A tryptophan on a β-strand is the landmark of this site on a DUF3168 domain-containing protein from Rhizobiaceae. Around it lie more strands and several aspartate-rich loops, and the binder facing them is a nanobody. Every structure and outcome here comes from a model's prediction, and none from an experiment.

Target sequence: MSVSVSLQDLVLDLLKSARAVSDIVNGRIIDGPDEDTTFPFISFGPDDSVRDDAECIPGRRQTMQLDCWSRDQGKLWPCKRLVDAVVGALHEAEGELSVGALASLRVVLARTFLDGDGKTAHGVVQVTATVEEPVE

Starting nanobody: EVQLVESGGGLVQPGGSLRLSCTTSTSLFSKYAMGWYRQAPGKQRELVASIWYHGFKIYADSMKGRFTISRDNARNTVFLEMNNLTTEDTAVYYCNALRFLIFYGEVSYWGQGTQVTVSS

Here is the predicted structure of the unmutated complex.
């Protein structure tokens, strides 16, 4: 099992156990949403959201993106509430990885905006995990 | 820097169809949300459709049912199939690539645009 898979499992567990999140999305944390997916929901973004001009150090720092989605007639406020709940569940959270030791978990980006259709609210949350590996 | 090149525009009669293509220069294409926007003379640029990671799609209401966005990550290309075109679809169509980076926040690139003209 890789560090990235172990981190995703931890993030999923943190989100599922956070009542503020689960009360909003009702378990809808979806890896591959489609056009029939019920709003609101959280989806996983690309597995590498760090900047392109710097090499990521595999197994030491891992960044994940979460996408928060709501559709409330163009209102941002429900999505902002979901983003705040996600941030609350993840920022500086403690937990155990199945691979490596979690040194820190930190939300490094959180923003909410309306998509170009004027109806879908979208939140982007990026978390960075620092993982200590005593032996390669 | 990401370079975006649109193609497939042109002159078409009302009721006709066109397929727009946008090819990117980046090997990281799969990490971008891709979109098509249009701008008619004297109007603001507006969303036509966007396609996100894992194929999640958003359409402007007026385009739904007539236009289809798709992506081919192996060819670094996003497509827009446009059917049942009317004169109100006449515009320059722009390709957009969007990504979020930790230090830069939102990063967005635009193509030069391709003209679509619908007239009899």
């Amino acid at each position: 099992m890789s560090v990235s898979v172990s981190l995703q499992d931890l993030v999923l567990d943190l989100l599922k156990s956070a009542r503020a999140v689960s009360d909003i999305v009702n378990g809808r944390i979806i890896d591959g949403p489609d056009e029939d997916t019920t709003f609101p929901f959280i989806s996983f973004g690309p597995d590498d959201s760090v900047r392109d001009d710097a090499e990521c150090i595999p197994g030491r720092r891992q960044t994940m993106q979460l996408d928060c989605w709501s559709r409330d007639q163009g209102k941002l406020w429900p999505c902002k509430r979901l983003v705040d709940a996600v941030v609350g569940a993840l920022h500086e959270a403690e937990g155990e990885l199945s691979v490596g030791a979690l040194a820190s978990l930190r939300v490094v980006l959180a923003r909410t905006f309306l998509d170009g259709d004027g109806k879908t609210a979208h939140g982007v949350v990026q978390v960075t995990a620092t993982v200590e590996e005593p032996v390669e | 820097e990401v370079q975006l090149v649109e193609s497939g525009g042109g002159l078409v009669q009302p009721g006709g169809s066109l397929r727009l293509s946008c090819t990117t220069s980046t090997s990281l294409f799969s990490k971008y949300a891709m979109g098509w926007y249009r701008q008619a003379p004297g109007k603001q640029r507006e969303l036509v459709a966007s396609i996100w990671y894992h194929g999640f799609k958003i359409y402007a209401d007026s385009m739904k049912g007539r236009f289809t966005i798709s992506r081919d990550n192996a060819r670094n290309t996003v497509f827009l199939e446009m059917n049942n075109l009317t004169t109100e679809d006449t515009a320059v169509y722009y390709c957009n690539a969007l990504r979020f980076l930790i230090f830069y926040g939102e990063v967005s690139y635009w193509g030069q645009g391709t003209q679509v003209t619908v007239s009899s």

Residues are numbered sequentially along each chain, without an antibody numbering scheme. At the start, the nanobody's CDR2 loop gathers around that tryptophan, target W69, while CDR3 lies against target F113, V124 and their neighbours. Every swap is made in the nanobody, and each design is compared with the reference, the best design so far.

## Design 1: I102P

Bottom line on I102P: greatly improved predicted binding. In CDR3, the isoleucine touches target V50, T63 and V108. The proline keeps T63 and meets Q126, while nanobody F103 takes over the contact with V108. Framework residue D61 stops resting against target K119. Proline restricts the backbone, so it may hold the loop in a shape that suits these strands. This design becomes the reference.

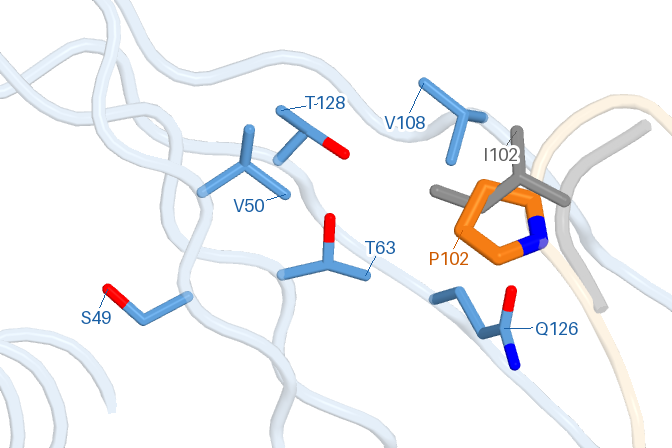
I102P near target T63, V108 and Q126, with the old side chain gray, the new one orange and target residues blue. These views use one predicted model apiece and draw its polar contacts as dashes; the text follows the consensus of the predictions, so the two can differ.

## Design 2: W52T

Where W52T is made, the nanobody's predicted affinity slips. The CDR2 tryptophan lies against both target W69 and H122, whereas the small threonine reaches only W69. The lost coverage may be the cost, and the reference keeps its tryptophan.

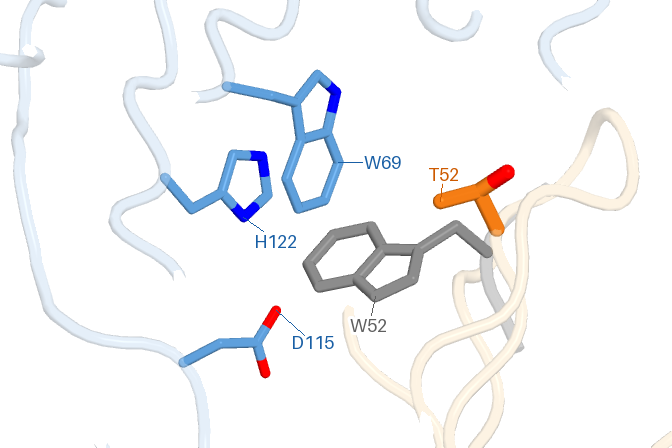
W52T beside target W69, D115 and H122.

## Design 3: I58Y/R99P/L101F/P102V

With I58Y/R99P/L101F/P102V in place, predicted binding falls steeply. In the reference, I58 of CDR2 contacts target W69, D115 and D117. In CDR3, R99 forms a salt bridge with target D48, L101 grazes Q126, and P102 meets T63 and Q126. The model cannot place the variant reliably, so no single swap can be blamed. All are dropped.

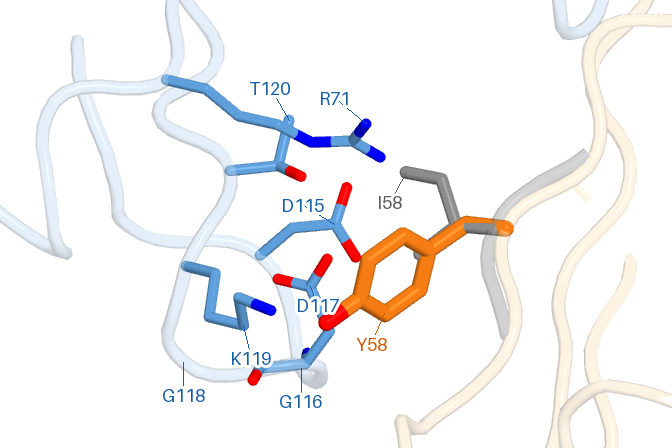
I58Y near target D115, D117 and T120, with the variant laid onto the earlier design's pose.

## Design 4: F56P

Assuming the nanobody acquires F56P, the complex is expected to be much less stable. The CDR2 phenylalanine spans target P33, D34, F41 and W69, and proline keeps only the last two. Nanobody I58 also loses W69, although K57 finds target E35. Proline probably covers too little of this largely nonpolar patch and may distort the loop. F56 stays.

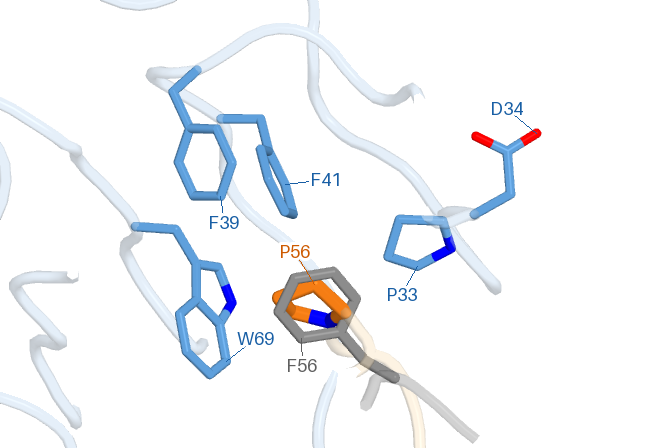
F56P among target P33, D34, F41 and W69.

## Design 5: F56Y/P102K

Bottom line on F56Y/P102K: far poorer predicted binding. One swap adds a hydroxyl to the ring beside target F41 and W69, and the other puts a flexible, charged chain where proline meets target T63 and Q126. Either could be disruptive, but the modelled complex is too uncertain to tell. The reference is unchanged.

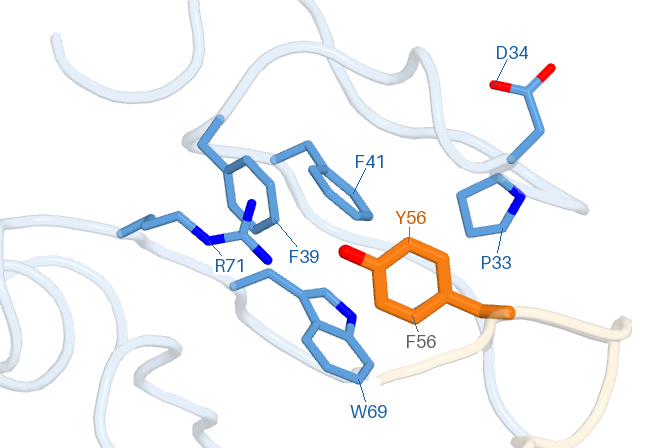
F56Y near target P33, F41 and W69.

## Design 6: F100V

Where F100V is made, computed affinity drops sharply. This CDR3 phenylalanine rests on target L109, F113 and V124, and its backbone hydrogen-bonds to Q126. With valine, no dependable binding arrangement emerges. A short, branched side chain presumably cannot cover this hydrophobic surface as the ring does, and F100 is retained.

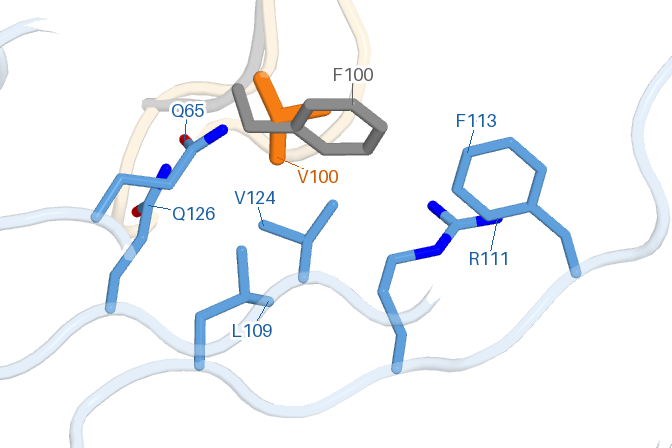
F100V near target L109, F113, V124 and Q126.

## Design 7: K31V

With K31V in place, predicted binding rises. The CDR1 lysine touches target P46, hydrogen-bonds to the D47 backbone and forms a salt bridge with D48. Valine gives up those polar bonds and settles against P46, D48 and S49, while nanobody D61 again rests against target K119. Exposed salt bridges often contribute little because water competes for them, so a compact nonpolar fit may be worth more here. This design is the new reference.

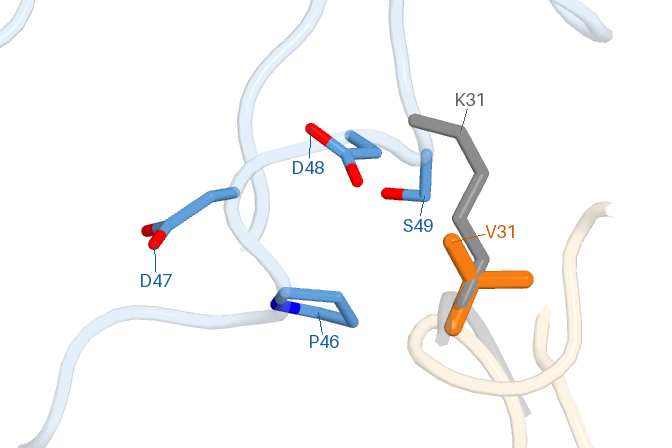
K31V along target P46, D47, D48 and S49.

## Design 8: V31I/F56G/I58V/F103R

Assuming the nanobody acquires V31I/F56G/I58V/F103R, the modelled complex will be far less stable. The swaps enlarge the residue by target P46, shrink both F56 and I58 around target W69, and bring a charge to the contact with target V108. Removing the F56 ring is a plausible cause, but it is not tested alone and the variant has no trustworthy placement. None is kept.

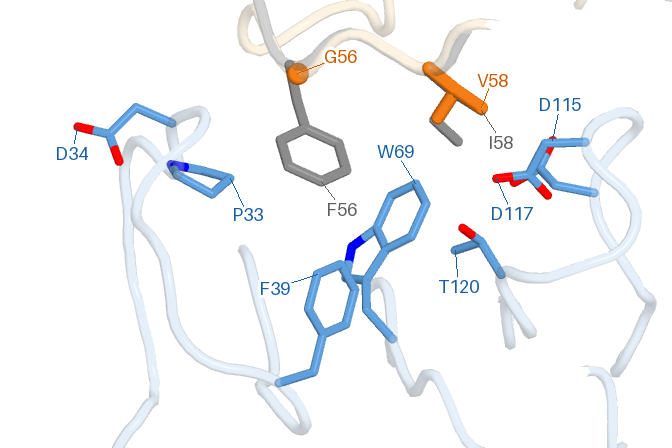
F56G/I58V near target P33, F39, W69 and D115, with the variant laid onto the earlier design's pose.

## Design 9: Y53H

Bottom line on Y53H: predicted binding essentially unaffected. The CDR2 tyrosine contacts target P46 and D67. Histidine keeps P46, trades D67 for G45 and hydrogen-bonds to the backbone of target F44. The gains and losses seem to cancel, and the reference keeps tyrosine.

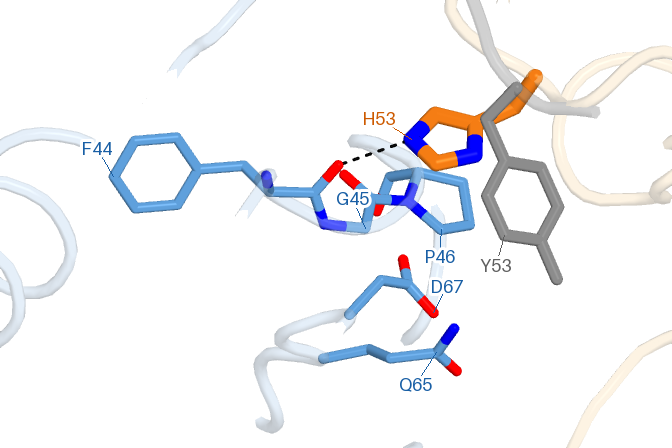
Y53H beside target F44, G45, P46 and D67.

## Design 10: L28S/Y53F

Where L28S/Y53F is made, predicted affinity climbs. In CDR1, L28 touches target D52, while the serine makes no lasting contact. F53 leaves target D67 and lies over G45 and P46, and neighbouring H54 gains a hydrogen bond to the target's G45 backbone. Shedding the hydroxyl may let CDR2 sit better, though the serine could also contribute. Both swaps enter the reference.

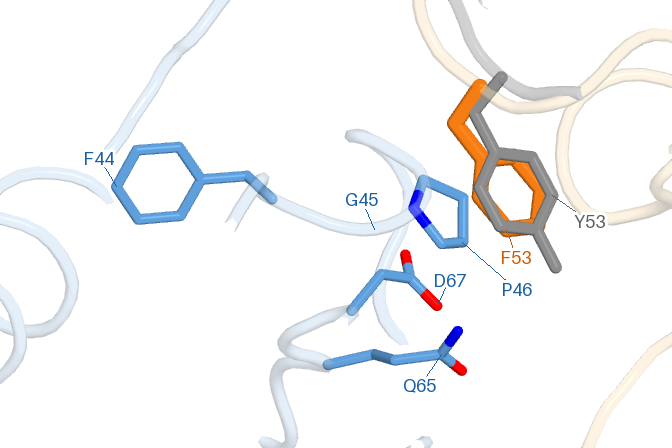
Y53F near target G45, P46 and D67.

## Design 11: F53Y/F100Y/L101D/P102I

With F53Y/F100Y/L101D/P102I in place, computed binding falls a long way. Y53 adds a hydrogen bond to target Q65, but nanobody H54 loses its bond to target G45. Y100 keeps target F113, V124 and Q126 but loses L109. D101 gives up the leucine's light touch on the target, and I102 keeps V108 without Q126. Nanobody F103 also loses both its packing and its backbone hydrogen bond with target V108. The damage is spread too widely to assign, and the reference stands.

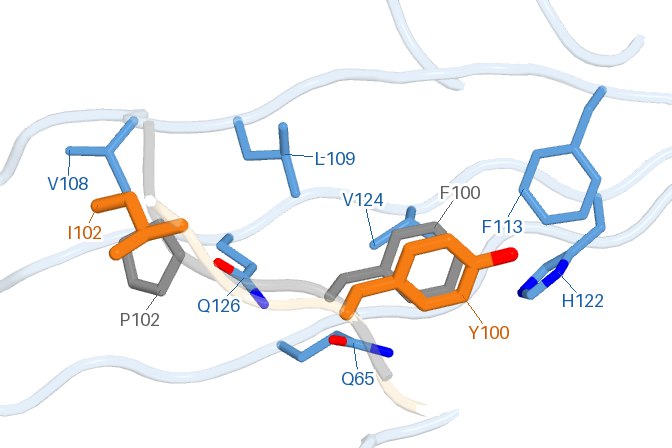
F100Y/P102I near target V108, L109, F113, V124 and Q126.

## Design 12: V31K/F53Y/F103G/Y104E

Assuming the nanobody acquires V31K/F53Y/F103G/Y104E, the complex is predicted to be much less stable. K31 restores the salt bridge to target D48, and Y53 hydrogen-bonds to target Q65 and D67. Nanobody H54 exchanges its bond to target G45 for one to S43. In CDR3, G103 bonds to target Q126 through its backbone, but both it and P102 leave V108. E104 loses the backbone bond that tyrosine makes to target R111. The new polar bonds apparently fail to offset the losses, and the swaps are discarded.

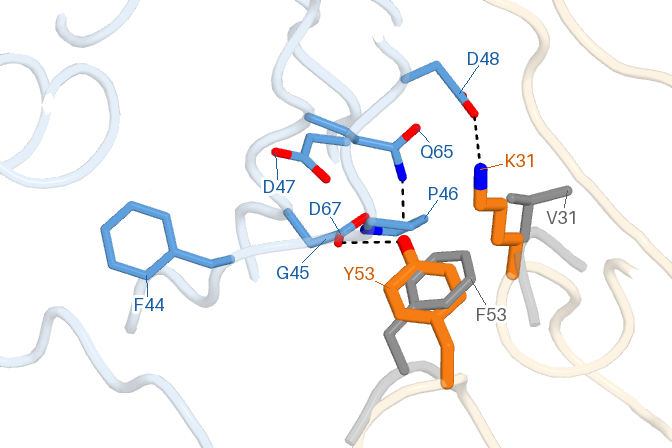
F53Y/V31K near target P46, D48, Q65 and D67.

## Design 13: H54R/F100M/P102T/F103I

Bottom line on H54R/F100M/P102T/F103I: much poorer modelled binding. R54 keeps the bond to the target's G45 backbone and adds salt bridges to target D31 and D47, while nanobody E106 pairs with target R111. Meanwhile M100 loses target L109, T102 loses Q126, and I103 has no stable contact where phenylalanine held V108. A looser CDR3 may outweigh the added charge pairs, although the arginine's own effect is unknown. The reference does not change.

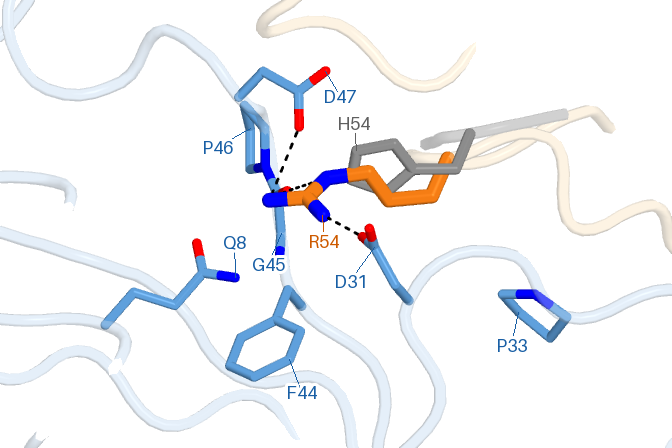
H54R near target D31, F44, G45 and D47.

## Design 14: S30N/W52Q/F53H/H54N

Where S30N/W52Q/F53H/H54N is made, computed affinity climbs. N30 only brushes target P46 and D47, where serine hydrogen-bonds to D48. Q52 keeps target W69 but not H122, and nanobody P102 loses target V108. H53 stays over target G45 and P46 and hydrogen-bonds to the backbone of F44 and G45. N54 trades the old G45 bond for contact with target P33.

Histidine at 53 was neutral in design 9, and giving up H122 accompanied a loss in design 2, so these swaps may depend on one another. They join the reference together.

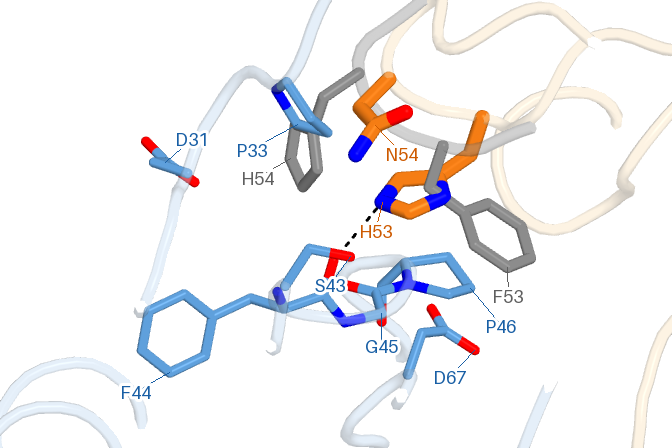
F53H/H54N near target P33, F44, G45 and P46.

## Design 15: F56I/F100M

With F56I/F100M in place, predicted binding falls heavily. Aliphatic chains replace the ring facing target F39, F41 and W69 and the ring facing target L109, F113 and V124. The model finds no convincing way to seat the variant, which suggests that hydrophobicity alone is not enough at one or both positions. Both phenylalanines stay.

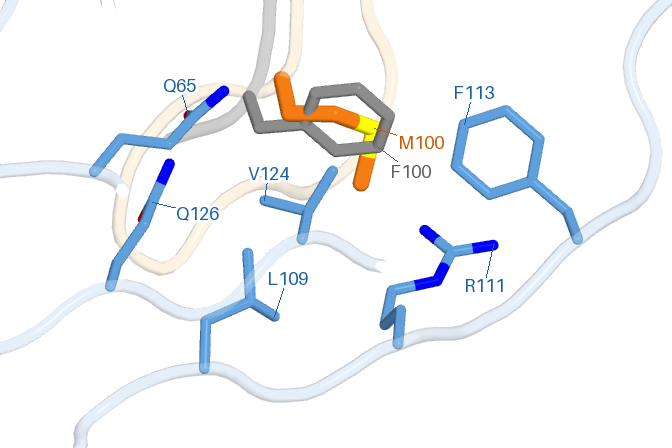
F100M near target L109, F113 and V124.

## Design 16: P102I

Assuming the nanobody acquires P102I, the complex is expected to be less stable. Isoleucine contacts target V108 instead of T63 and Q126, and nanobody F103 loses V108. Nanobody D61 gains packing with target K119. This largely reverses design 1 and supports the idea that proline helps position its neighbour. P102 remains.

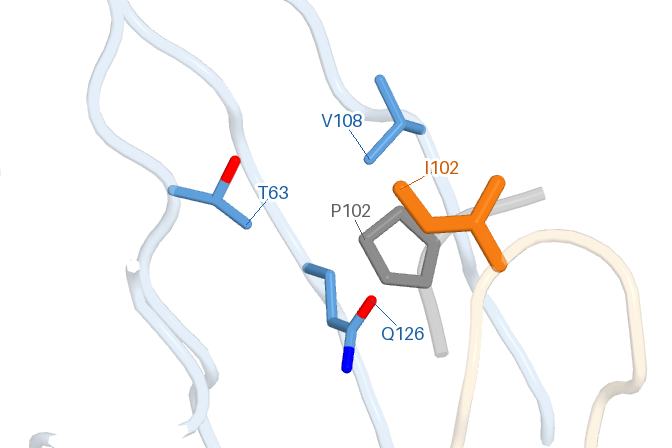
P102I among target T63, V108 and Q126.

## Design 17: Q52W/H53Y

Bottom line on Q52W/H53Y: far poorer computed binding. W52 recovers target H122. Y53 bonds to target Q65 and D67 in place of the F44 and G45 backbone, and nanobody N54 gains a hydrogen bond to target S43. The contacts alone do not explain so large a drop, though the histidine's backbone bonds may be the more valuable ones. Neither swap is kept.

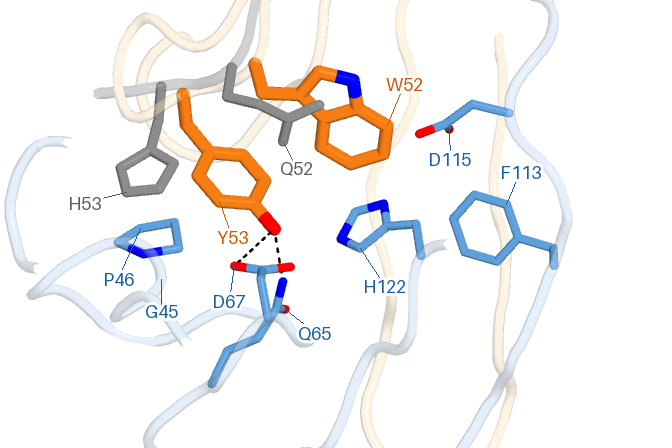
H53Y/Q52W near target G45, Q65, D67 and H122.

## Design 18: F56L

Where F56L is made, predicted affinity slips. Leucine still touches target P33, D34 and W69 but loses F39 and F41. A flat, broad ring seems needed to span the whole patch, and the reference keeps F56.

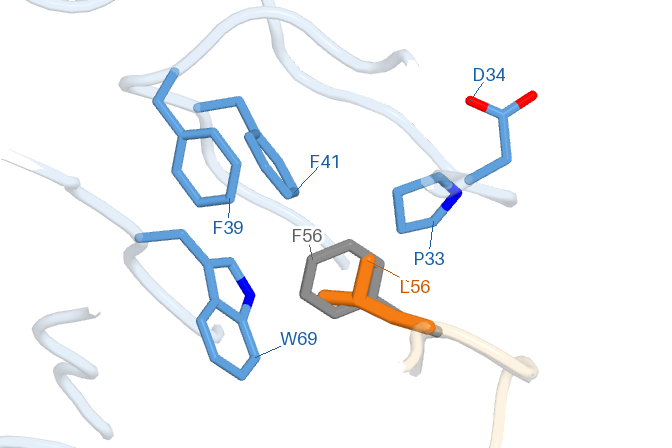
F56L among target P33, D34, F39, F41 and W69.

## The resulting nanobody

The best overall is design 14, which carries L28S/S30N/K31V/W52Q/Y53H/H54N/I102P. It is predicted to bind far better than the starting nanobody, and its interface is modelled with confidence.

Final sequence: EVQLVESGGGLVQPGGSLRLSCTTSTSSFNVYAMGWYRQAPGKQRELVASIQHNGFKIYADSMKGRFTISRDNARNTVFLEMNNLTTEDTAVYYCNALRFLPFYGEVSYWGQGTQVTVSS

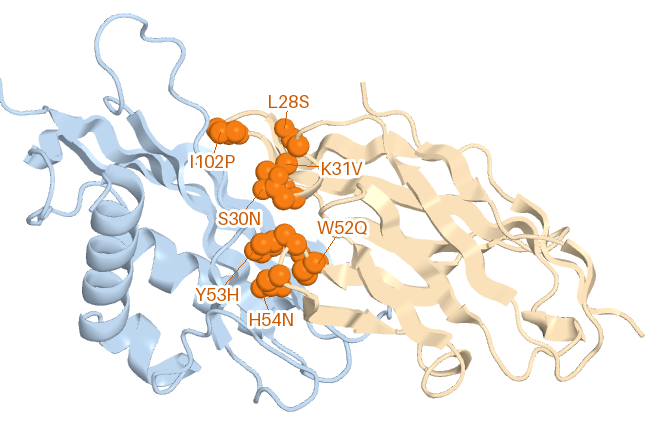
The whole final complex, with the target pale blue, the nanobody pale orange and side chains that differ from the start as orange spheres.

## What this target wants

The predictions favor a phenylalanine on each of two hydrophobic patches: nanobody F56 against target P33, F39, F41 and W69, and F100 against target L109, F113 and V124. They favor proline at 102, beside target T63 and Q126, which leaves F103 to cover target V108. At 31, valine does better than lysine against target P46 and D48.

In CDR2, the favored combination is Q52, H53 and N54, with the histidine bonding to the target's F44 and G45 backbone. These arrive together with N30, so their separate worth is uncertain. Nanobody L47, I58, D61 and R99 also contact the target, the last two through salt bridges, but none is tested alone.

The predictions argue against smaller side chains at 56 and 100, threonine at 52 and isoleucine at 102. Every return to tyrosine at 53 also fares badly, though always alongside other swaps. Extra salt bridges to the target's aspartates rescue no design in which CDR3 loses its packing, so the models favor preserving the aromatic contacts and the CDR3 proline before adding charge.